# Tuning an antibody Fv against a DUF982 protein

The binder covers a mostly helical surface on a DUF982 domain-containing protein from the Rhizobium/Agrobacterium group. Glutamates and aspartates are spread across this surface, among arginines and patches of aromatic and sulfur-containing side chains. All structures and binding effects described here are computed, not measured in a laboratory.

Target sequence: MTEEDFCRRFITQIELLCSDGRKPFGLVPRWYAMVVASRYWRECGQDGMSPEECAIEDSAYWEDDRRP

Starting design: VH: QVQLVQSGAEVKKPGASVKVSCKAFGYTFDQFSIHWVRQAPGQGLEWVGWIFVRNGFRKYAQKFQGRVTMTRDTSISTAYMELSRLRSDDTAVYYCARMGSFFGASRNLVWGQGTMVTVSS VL: DIQMTQSPSSVSASVGDRVTIACRASQDIGGYLNWYQQRPGKAPQLLIYAASRLQSGVPSRFSGSGSGTDFTLTINSLQPEDFATYYCQQVDTIPLTFGGGTKLEIK

Here is the predicted structure of the unmutated complex.
Amino acid sequence: MTEEDFCRRFITQIELLCSDGRKPFGLVPRWYAMVVASRYWRECGQDGMSPEECAIEDSAYWEDDRRP
Amino acid sequence: QVQLVQSGAEVKKPGASVKVSCKAFGYTFDQFSIHWVRQAPGQGLEWVGWIFVRNGFRKYAQKFQGRVTMTRDTSISTAYMELSRLRSDDTAVYYCARMGSFFGASRNLVWGQGTMVTVSS
Amino acid sequence: DIQMTQSPSSVSASVGDRVTIACRASQDIGGYLNWYQQRPGKAPQLLIYAASRLQSGVPSRFSGSGSGTDFTLTINSLQPEDFATYYCQQVDTIPLTFGGGTKLEIK
């Protein structure tokens, strides 16, 4: 999987997770996803973690109202 | 309410292995990562590694590659860290922690109470 | 690995003093930095996340600043409970390395 494919799928999954109106740390979902996608590729995706798994894991922390 | 409870202190000889457990309470265990951090007596904090509980994906600091294994058993909400081929300089308190997201902060950071591992001949 | 250099390694100060602790990263980590307080025999506790955000329940006399490579923790008007060891940690790049610590002692 390329970085481009990973990041596209990650962003799509973040947007799907936000379809109910949730916002990641209060931010616009697509903007947040674009900011963090390459870091998830670098640290997780290159070693085989799927973009969907990364997005789901990240979303567990959104219930906190802290900002990155 | 959110709590991580670790197994008791261990005394080991050089060359042995140790497996420390970390049981989670008060939250959905498989939704969050667990980190392991150690601290030698009188020394600073050292990050050992991290495991995504949901799928078992894990990464370790390079100095521990080949000697450390992080696992979990979601049926009993417990994470494990096993360190093999122990040396005297592995003597430390080992902490498990639920830290913030890998790319953000979390206000519900939780540390275990620590497990002292002493390696002596 | 990103090296985190804390200074000073120890500081002696009095109640009411203002103390500043520095943390320097060997490469740009943006704002992905946490500060922890550790009392003897206890696990660390988060003070500051994202370089400058106060964790819930942390007194406002604590503040953090910086981005990129240079970061500062400031404690205004020291209280008796503030005498502890302080650590920075970068959370940008695995391994998530800590600074060497700063021990704050009562004068």

Numbering is sequential along each chain and follows no antibody scheme. Binder residues carry the prefix VH or VL; unprefixed residues belong to the target. Each candidate is built on the running best, initially the starting design.

## Candidate 1: VH G100N and VH R107W

The variant with VH G100N and R107W behaves as a compromised binder in the prediction. In CDR-H3, VH Asn100 rests against Tyr61, which the glycine only grazes. VH Trp107 gives up the arginine's contacts with Asp64 and the like-charged Arg66, instead packing and hydrogen bonding with Glu63. These reasonable-looking contacts do not explain the decline, and neither change is kept.

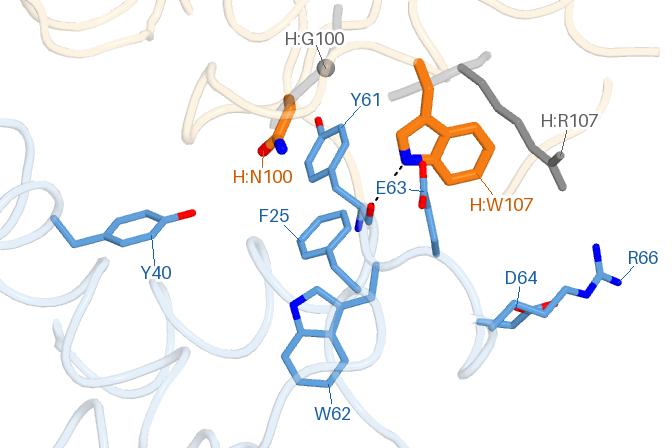
VH R107W and G100N, with old side chains gray, new ones orange and target residues blue, including Tyr61, Glu63, Asp64 and Arg66. The close-ups each come from a single predicted structure, whose polar contacts are dashed; a bond that most other predictions lack is treated as absent in the text.

## Candidate 2: VH F57I and VL Y49R

The model suggests that VH F57I with VL Y49R leaves affinity far lower than before. VH Phe57 in CDR-H2 lies against Cys44, Asp47 and Met49, while framework VL Tyr49 has no stable target contact. The variant cannot be placed reliably on the target, so its contacts are unknown. Losing the CDR-H2 ring is a plausible but unisolated cause, and the starting design stays.

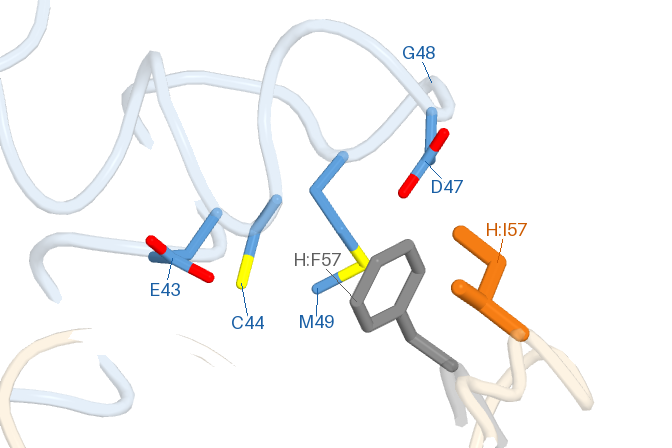
VH F57I beside target Cys44, Asp47 and Met49.

## Candidate 3: VH N55H and VH F102Y

In predicted binding, VH N55H with F102Y makes the binder far inferior to the running best. VH His55 preserves the hydrogen bond to Glu53 and adds packing against Met49. VH Tyr102, however, only brushes Arg39 and Glu43, whereas the phenylalanine sits against Tyr40 and Glu43. The added hydroxyl may be hard to accommodate there. Both changes are dropped.

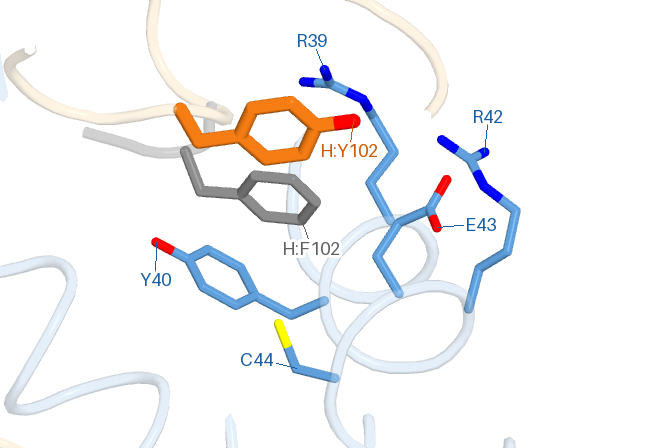
VH F102Y near target Arg39, Tyr40 and Glu43.

## Candidate 4: VH F32K and VH S101R

If VH F32K and S101R were made, binding would be expected to improve. In CDR-H1, VH Lys32 keeps the phenylalanine's packing against Ala60 and Tyr61, as lysine's long hydrocarbon stem allows. VH Arg101 trades the serine's Tyr61 contact for a salt bridge with Glu43. Nearby, VH Phe103 moves from Arg39 and Tyr40 to Phe25 and Leu27.

Added positive charge plausibly suits this acidic surface, though neither change can claim the gain alone. Both carry forward in the new running best.

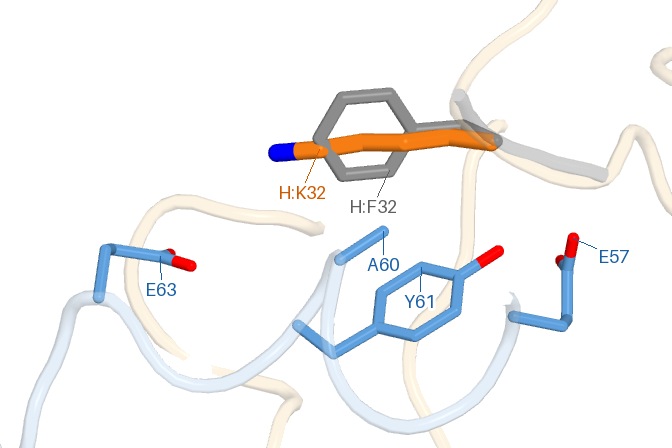
VH F32K beside target Ala60 and Tyr61.

## Candidate 5: VH F103D and VH N108D

Under VH F103D and N108D, predicted affinity moves sharply downward. VH Asp103 abandons Phe25 and Leu27 and lies near Asp58. VH Asp108 loses the asparagine's packing and hydrogen bond at Tyr61 and sits against Asp64. Each new carboxylate thus faces another, which suggests repulsion. The salt bridge from VH Arg101 to Glu43 also disappears, and the pair is discarded.

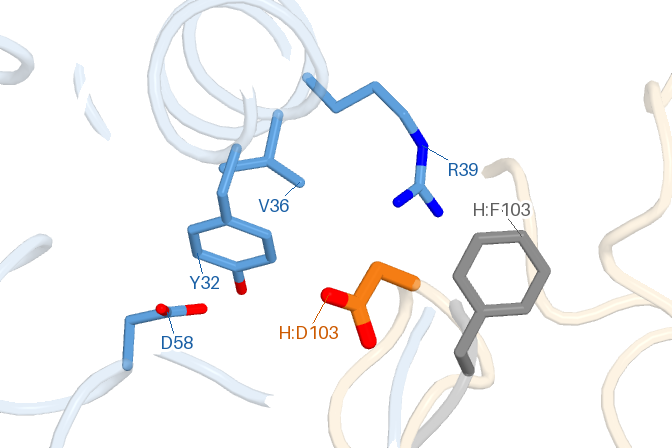
VH F103D near target Tyr32, Val36, Arg39 and Asp58, with the old binder laid onto the new pose.

## Candidate 6: VH K32V and VH N108F

The variant carrying VH K32V and N108F is modelled as a weaker binder. The shorter VH Val32 retains Tyr61 but loses Ala60. VH Phe108 finds no lasting partner, whereas the asparagine packs against Tyr61 and hydrogen bonds to its backbone, a bond no phenyl ring can supply. A looser hold around Tyr61 may explain the result; the running best stands.

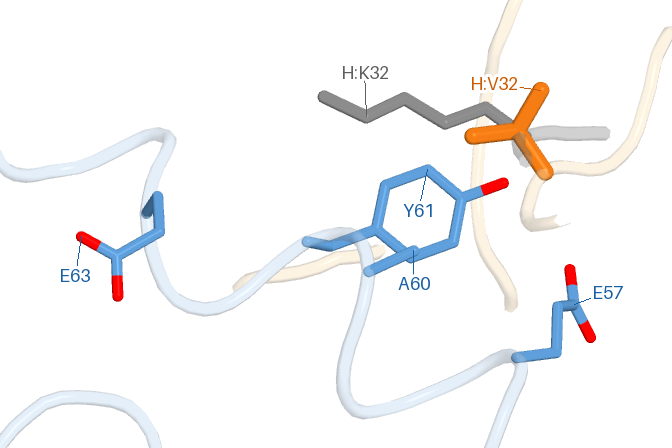
VH K32V beside target Ala60 and Tyr61.

## Candidate 7: VH T28I and VH F102N

The model suggests that VH T28I with F102N leaves affinity higher than before. VH position 28 has no consistent target contact with either side chain. VH Phe102 lies against Val36, Arg39 and Tyr40; its replacement packs against target Tyr32 and Val36 and hydrogen bonds to Arg39 and Asp58. An amide both donates and accepts hydrogen bonds, which may suit these oppositely charged neighbours.

VH Lys32 also gains a salt bridge with Asp65 and a hydrogen bond to the Ala60 backbone. The two changes are not tested separately, and both join the running best.

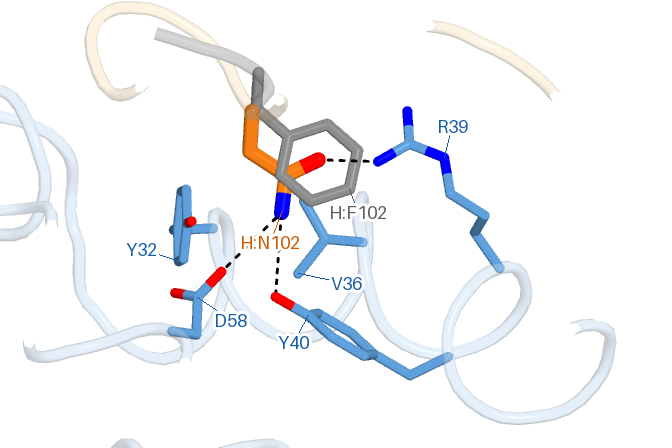
VH F102N among target Tyr32, Val36, Arg39 and Asp58.

## Candidate 8: VH F103P and VH A105G

In predicted binding, VH F103P with A105G puts the binder on par with the running best. VH Phe103 covers a hydrophobic patch of target Phe25, Leu27, Trp31, Tyr32 and Val35, while proline reaches only Val36. VH Gly105 merely skims Phe25 and Tyr61, against which the alanine packs. This extensive packing apparently contributes less than its size implies. With no gain, neither change is adopted.

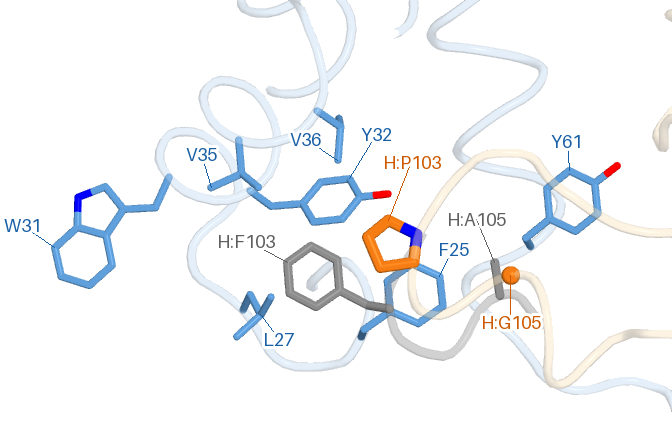
VH F103P and A105G with target Phe25, Leu27, Trp31, Val36 and Tyr61.

## Candidate 9: VH Q31N and VH M99L

With VH Q31N and M99L, binding is expected to be compromised. VH Asn31 settles against Ala60, which the glutamine hardly reaches. VH Leu99 loses the methionine's backbone hydrogen bond to Tyr61, and VH Asn102 lifts off target Tyr32 and Val36. Leucine has the same backbone groups as methionine, so its branching may act indirectly by reshaping CDR-H3. The pair is set aside.

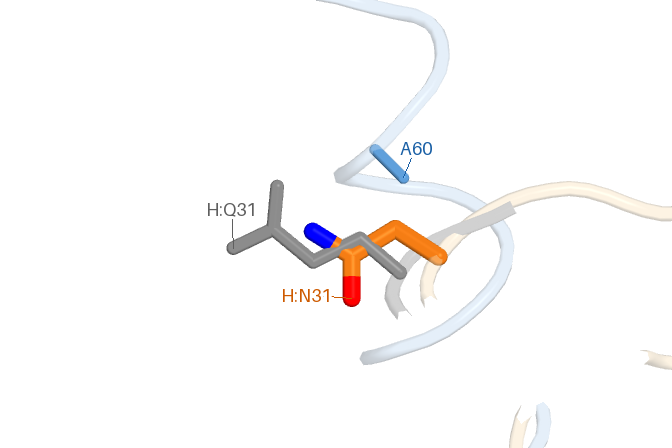
VH Q31N beside target Ala60.

## Candidate 10: VH S33G and VH F103P

Under VH S33G and F103P, computed affinity moves downward. VH Gly33 keeps the backbone hydrogen bonds to Glu57 and Tyr61 but lacks the serine hydroxyl that bonds to Glu57. VH Pro103 leaves the hydrophobic patch without finding another steady contact. Because candidate 8 tolerates this proline, suspicion falls on the missing hydroxyl or glycine's extra flexibility. The running best is unchanged.

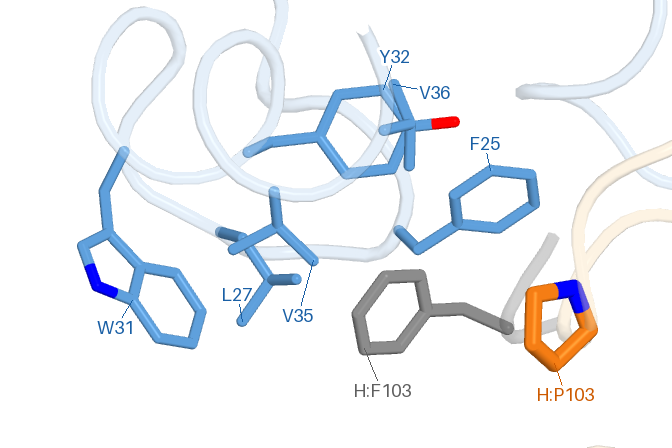
VH F103P by target Phe25, Leu27, Trp31, Tyr32 and Val35.

## Candidate 11: VH R98K and VL I94N

The variant with VH R98K and VL I94N behaves as a poorer binder in the model. VH Lys98 preserves the salt bridge to Asp65. In CDR-L3, VL Asn94 keeps the isoleucine's contacts with Glu43 and adds a side-chain hydrogen bond. These local contacts do not explain the decline, although elsewhere VH Lys59 loses its bond to the Glu43 backbone and its packing against Asp47. Neither change is retained.

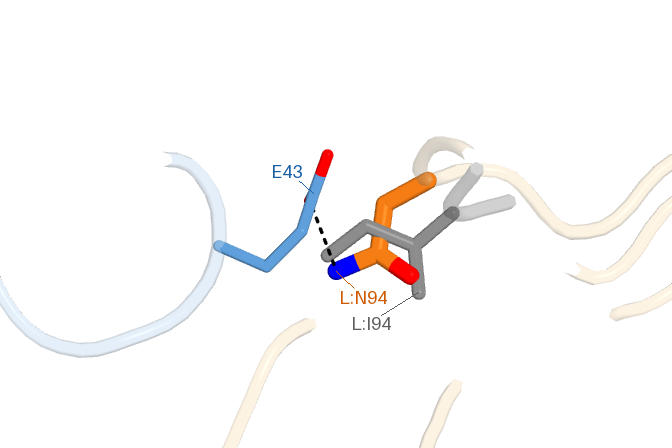
VL I94N beside target Glu43.

## Candidate 12: VH N55V and VH K59F

According to the model, VH N55V with K59F leaves affinity much lower. VH Val55 touches Met49 instead of hydrogen bonding to Glu53. VH Phe59 makes no stable contact, forfeiting the lysine's salt bridge with Asp47 and hydrogen bond to the Glu43 backbone. Nonpolar replacements in CDR-H2 seem to deprive this acidic stretch of useful partners, and both are dropped.

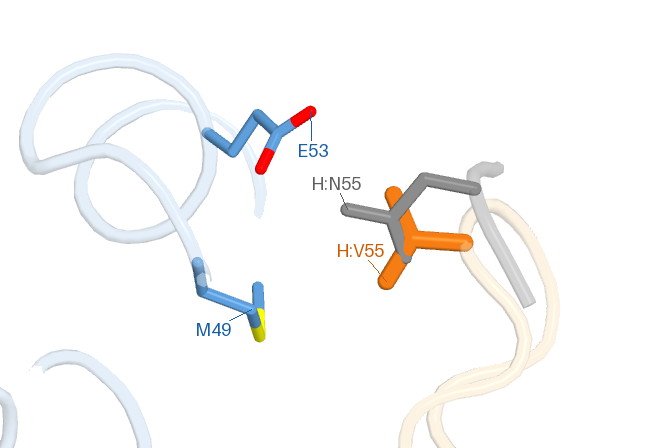
VH N55V near target Met49 and Glu53.

## Candidate 13: VH F52V and VH F103P

For binding the target, VH F52V with F103P is predicted to match the running best. VH Val52 keeps Met49 but loses the ring's contacts with Cys44 and Glu57. VH Pro103 exchanges the broad hydrophobic patch for Val36. Neither ring appears essential in this combination, but removing them brings no advantage, so the running best keeps both.

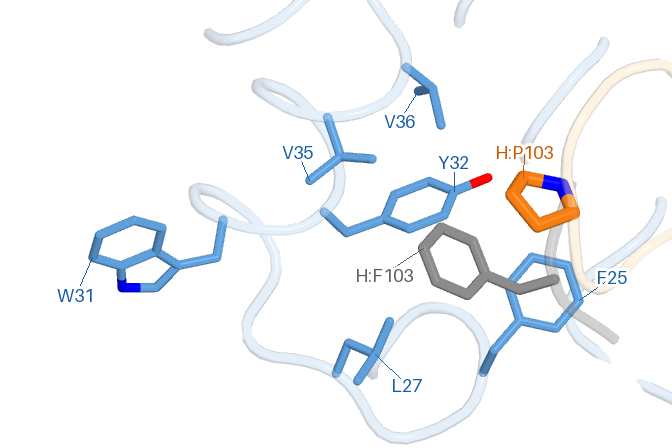
VH F103P near target Phe25, Trp31, Tyr32 and Val36.

## Candidate 14: VH K32R and VH M99L

If VH K32R and M99L were made, binding would be expected to suffer badly. VH Arg32 keeps the hydrogen bond to the Ala60 backbone but loses the lysine's packing and its Asp65 salt bridge. VH Leu99 again lacks the backbone bond to Tyr61, and the binder shifts on the target. The fall exceeds that in candidate 9, suggesting that arginine's bulkier tip fits poorly despite its conserved charge. The pair is rejected.

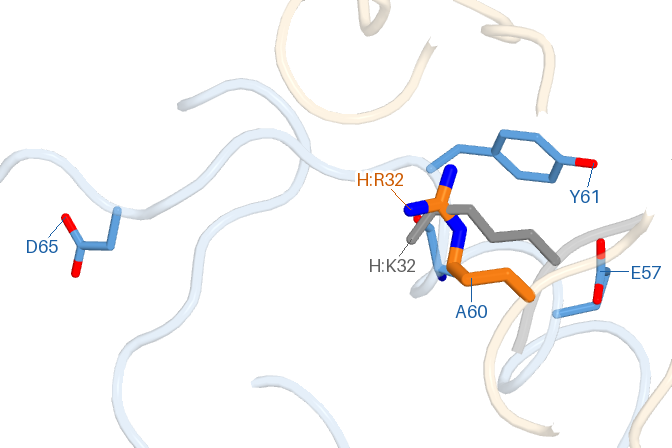
VH K32R with target Ala60, Tyr61 and Asp65.

## Candidate 15: VH F57L and VL V91W

Under VH F57L and VL V91W, modelled affinity falls steeply. VH Leu57 holds Met49 but not Cys44 or Asp47. VL Trp91, despite its size, loses even the valine's glancing contact with Arg39. Together with candidate 2, this suggests that VH position 57 prefers a flat ring to a branched chain, although a VL change clouds each comparison. The running best stays.

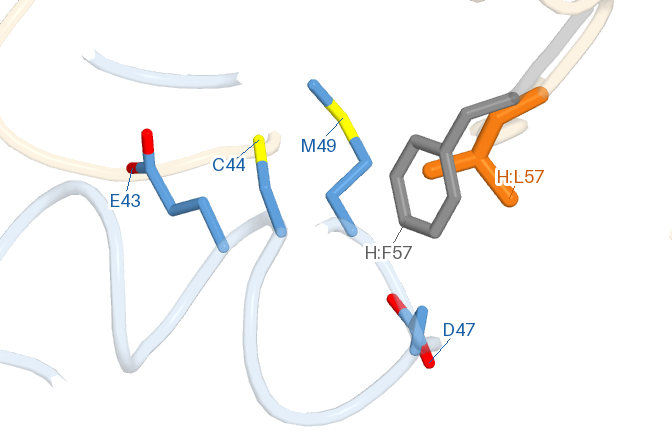
VH F57L beside target Cys44, Asp47 and Met49.

## Candidate 16: VH K32V and VH R101L

The variant with VH K32V and R101L is predicted to be a severely compromised binder. VH Val32 retains only Tyr61, losing Ala60 and Asp65. VH Leu101 removes a positive charge from beside Arg39 but sacrifices the Glu43 salt bridge. The bridge from VH Arg98 to Asp65 goes too. Lost charge pairing likely outweighs any relief from repulsion, and neither change carries forward.

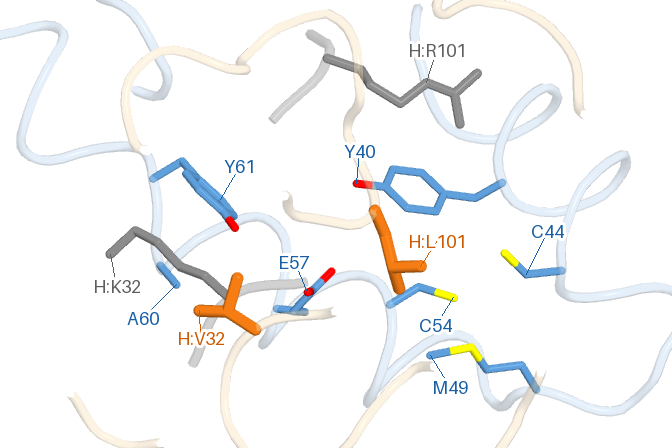
VH K32V and R101L with target Tyr40, Cys44, Ala60 and Tyr61.

## Candidate 17: VH G100N and VL I94T

The model suggests that VH G100N with VL I94T leaves affinity far lower. VH Asn100 presses on Tyr61 more than glycine does, and VL Thr94 adds a hydrogen bond to the existing Glu43 contacts. Elsewhere, new salt bridges form while hydrogen bonds to Glu53 and Glu57 are lost. The contacts offer no clear explanation, though CDR-H3 may need glycine's backbone freedom. Both changes are discarded.

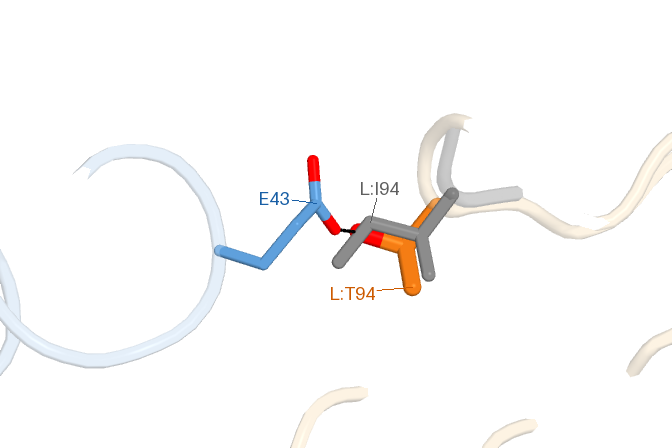
VL I94T beside target Glu43.

## Candidate 18: VH Y27P and VH F103T

In computed binding, VH Y27P with F103T leaves the binder level with the running best. VH Pro27 meets Arg67 in place of the tyrosine's faint contact with Asp65. VH Thr103 only grazes Leu27, again suggesting that the ring it replaces is dispensable. VH Trp50 also loses Cys44, and VH Asn55 its bond to Glu53, so those losses alone need not be costly. Neither change is adopted.

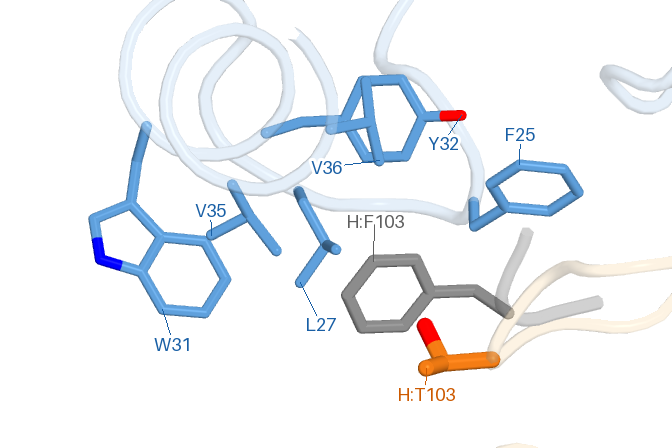
VH F103T by target Phe25, Leu27, Trp31 and Tyr32.

## The overall best: VH T28I, F32K, S101R and F102N

Candidate 7 is the overall best, adding VH T28I and F102N to VH F32K and S101R from candidate 4. It is predicted to bind far better than the starting design, and its interface is modelled with confidence.

Final design: VH: QVQLVQSGAEVKKPGASVKVSCKAFGYIFDQKSIHWVRQAPGQGLEWVGWIFVRNGFRKYAQKFQGRVTMTRDTSISTAYMELSRLRSDDTAVYYCARMGRNFGASRNLVWGQGTMVTVSS VL: DIQMTQSPSSVSASVGDRVTIACRASQDIGGYLNWYQQRPGKAPQLLIYAASRLQSGVPSRFSGSGSGTDFTLTINSLQPEDFATYYCQQVDTIPLTFGGGTKLEIK

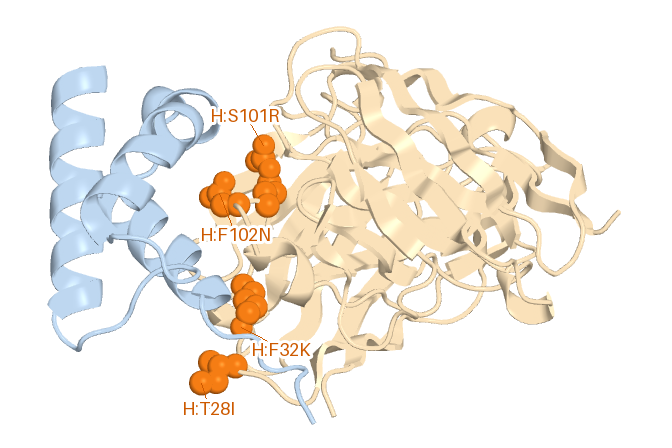
The whole final complex, with the target pale blue, the binder pale orange and the side chains from VH T28I, F32K, S101R and F102N as orange spheres.

## What this target wants from a binder

The predictions favor well-placed positive charges: VH Lys32 and VH Arg98 at Asp65, VH Arg101 at Glu43, and VH Lys59 at Asp47. They also favor small hydrogen-bonding side chains, with VH Ser33 at Glu57, VH Asn102 between Arg39 and Asp58, and VH Asn108 at the Tyr61 backbone. VH Asn55 is best left in place, while VL Tyr32, VL Asp92 and VL Ile94 support the interface at Arg39 and Glu43.

Among the rings, VH Phe57 over Cys44, Asp47 and Met49 looks the most valuable. VH Phe52 and VH Phe103 can give way to smaller uncharged residues in some combinations, though without predicted benefit.

The predictions disfavor carboxylates facing Asp58 or Asp64, nonpolar replacements for salt-bridging residues, and changes at VH Met99, VH Gly100 or VL Ile94, even those that add contacts. Because every change is tried with a partner, each of these preferences remains an inference.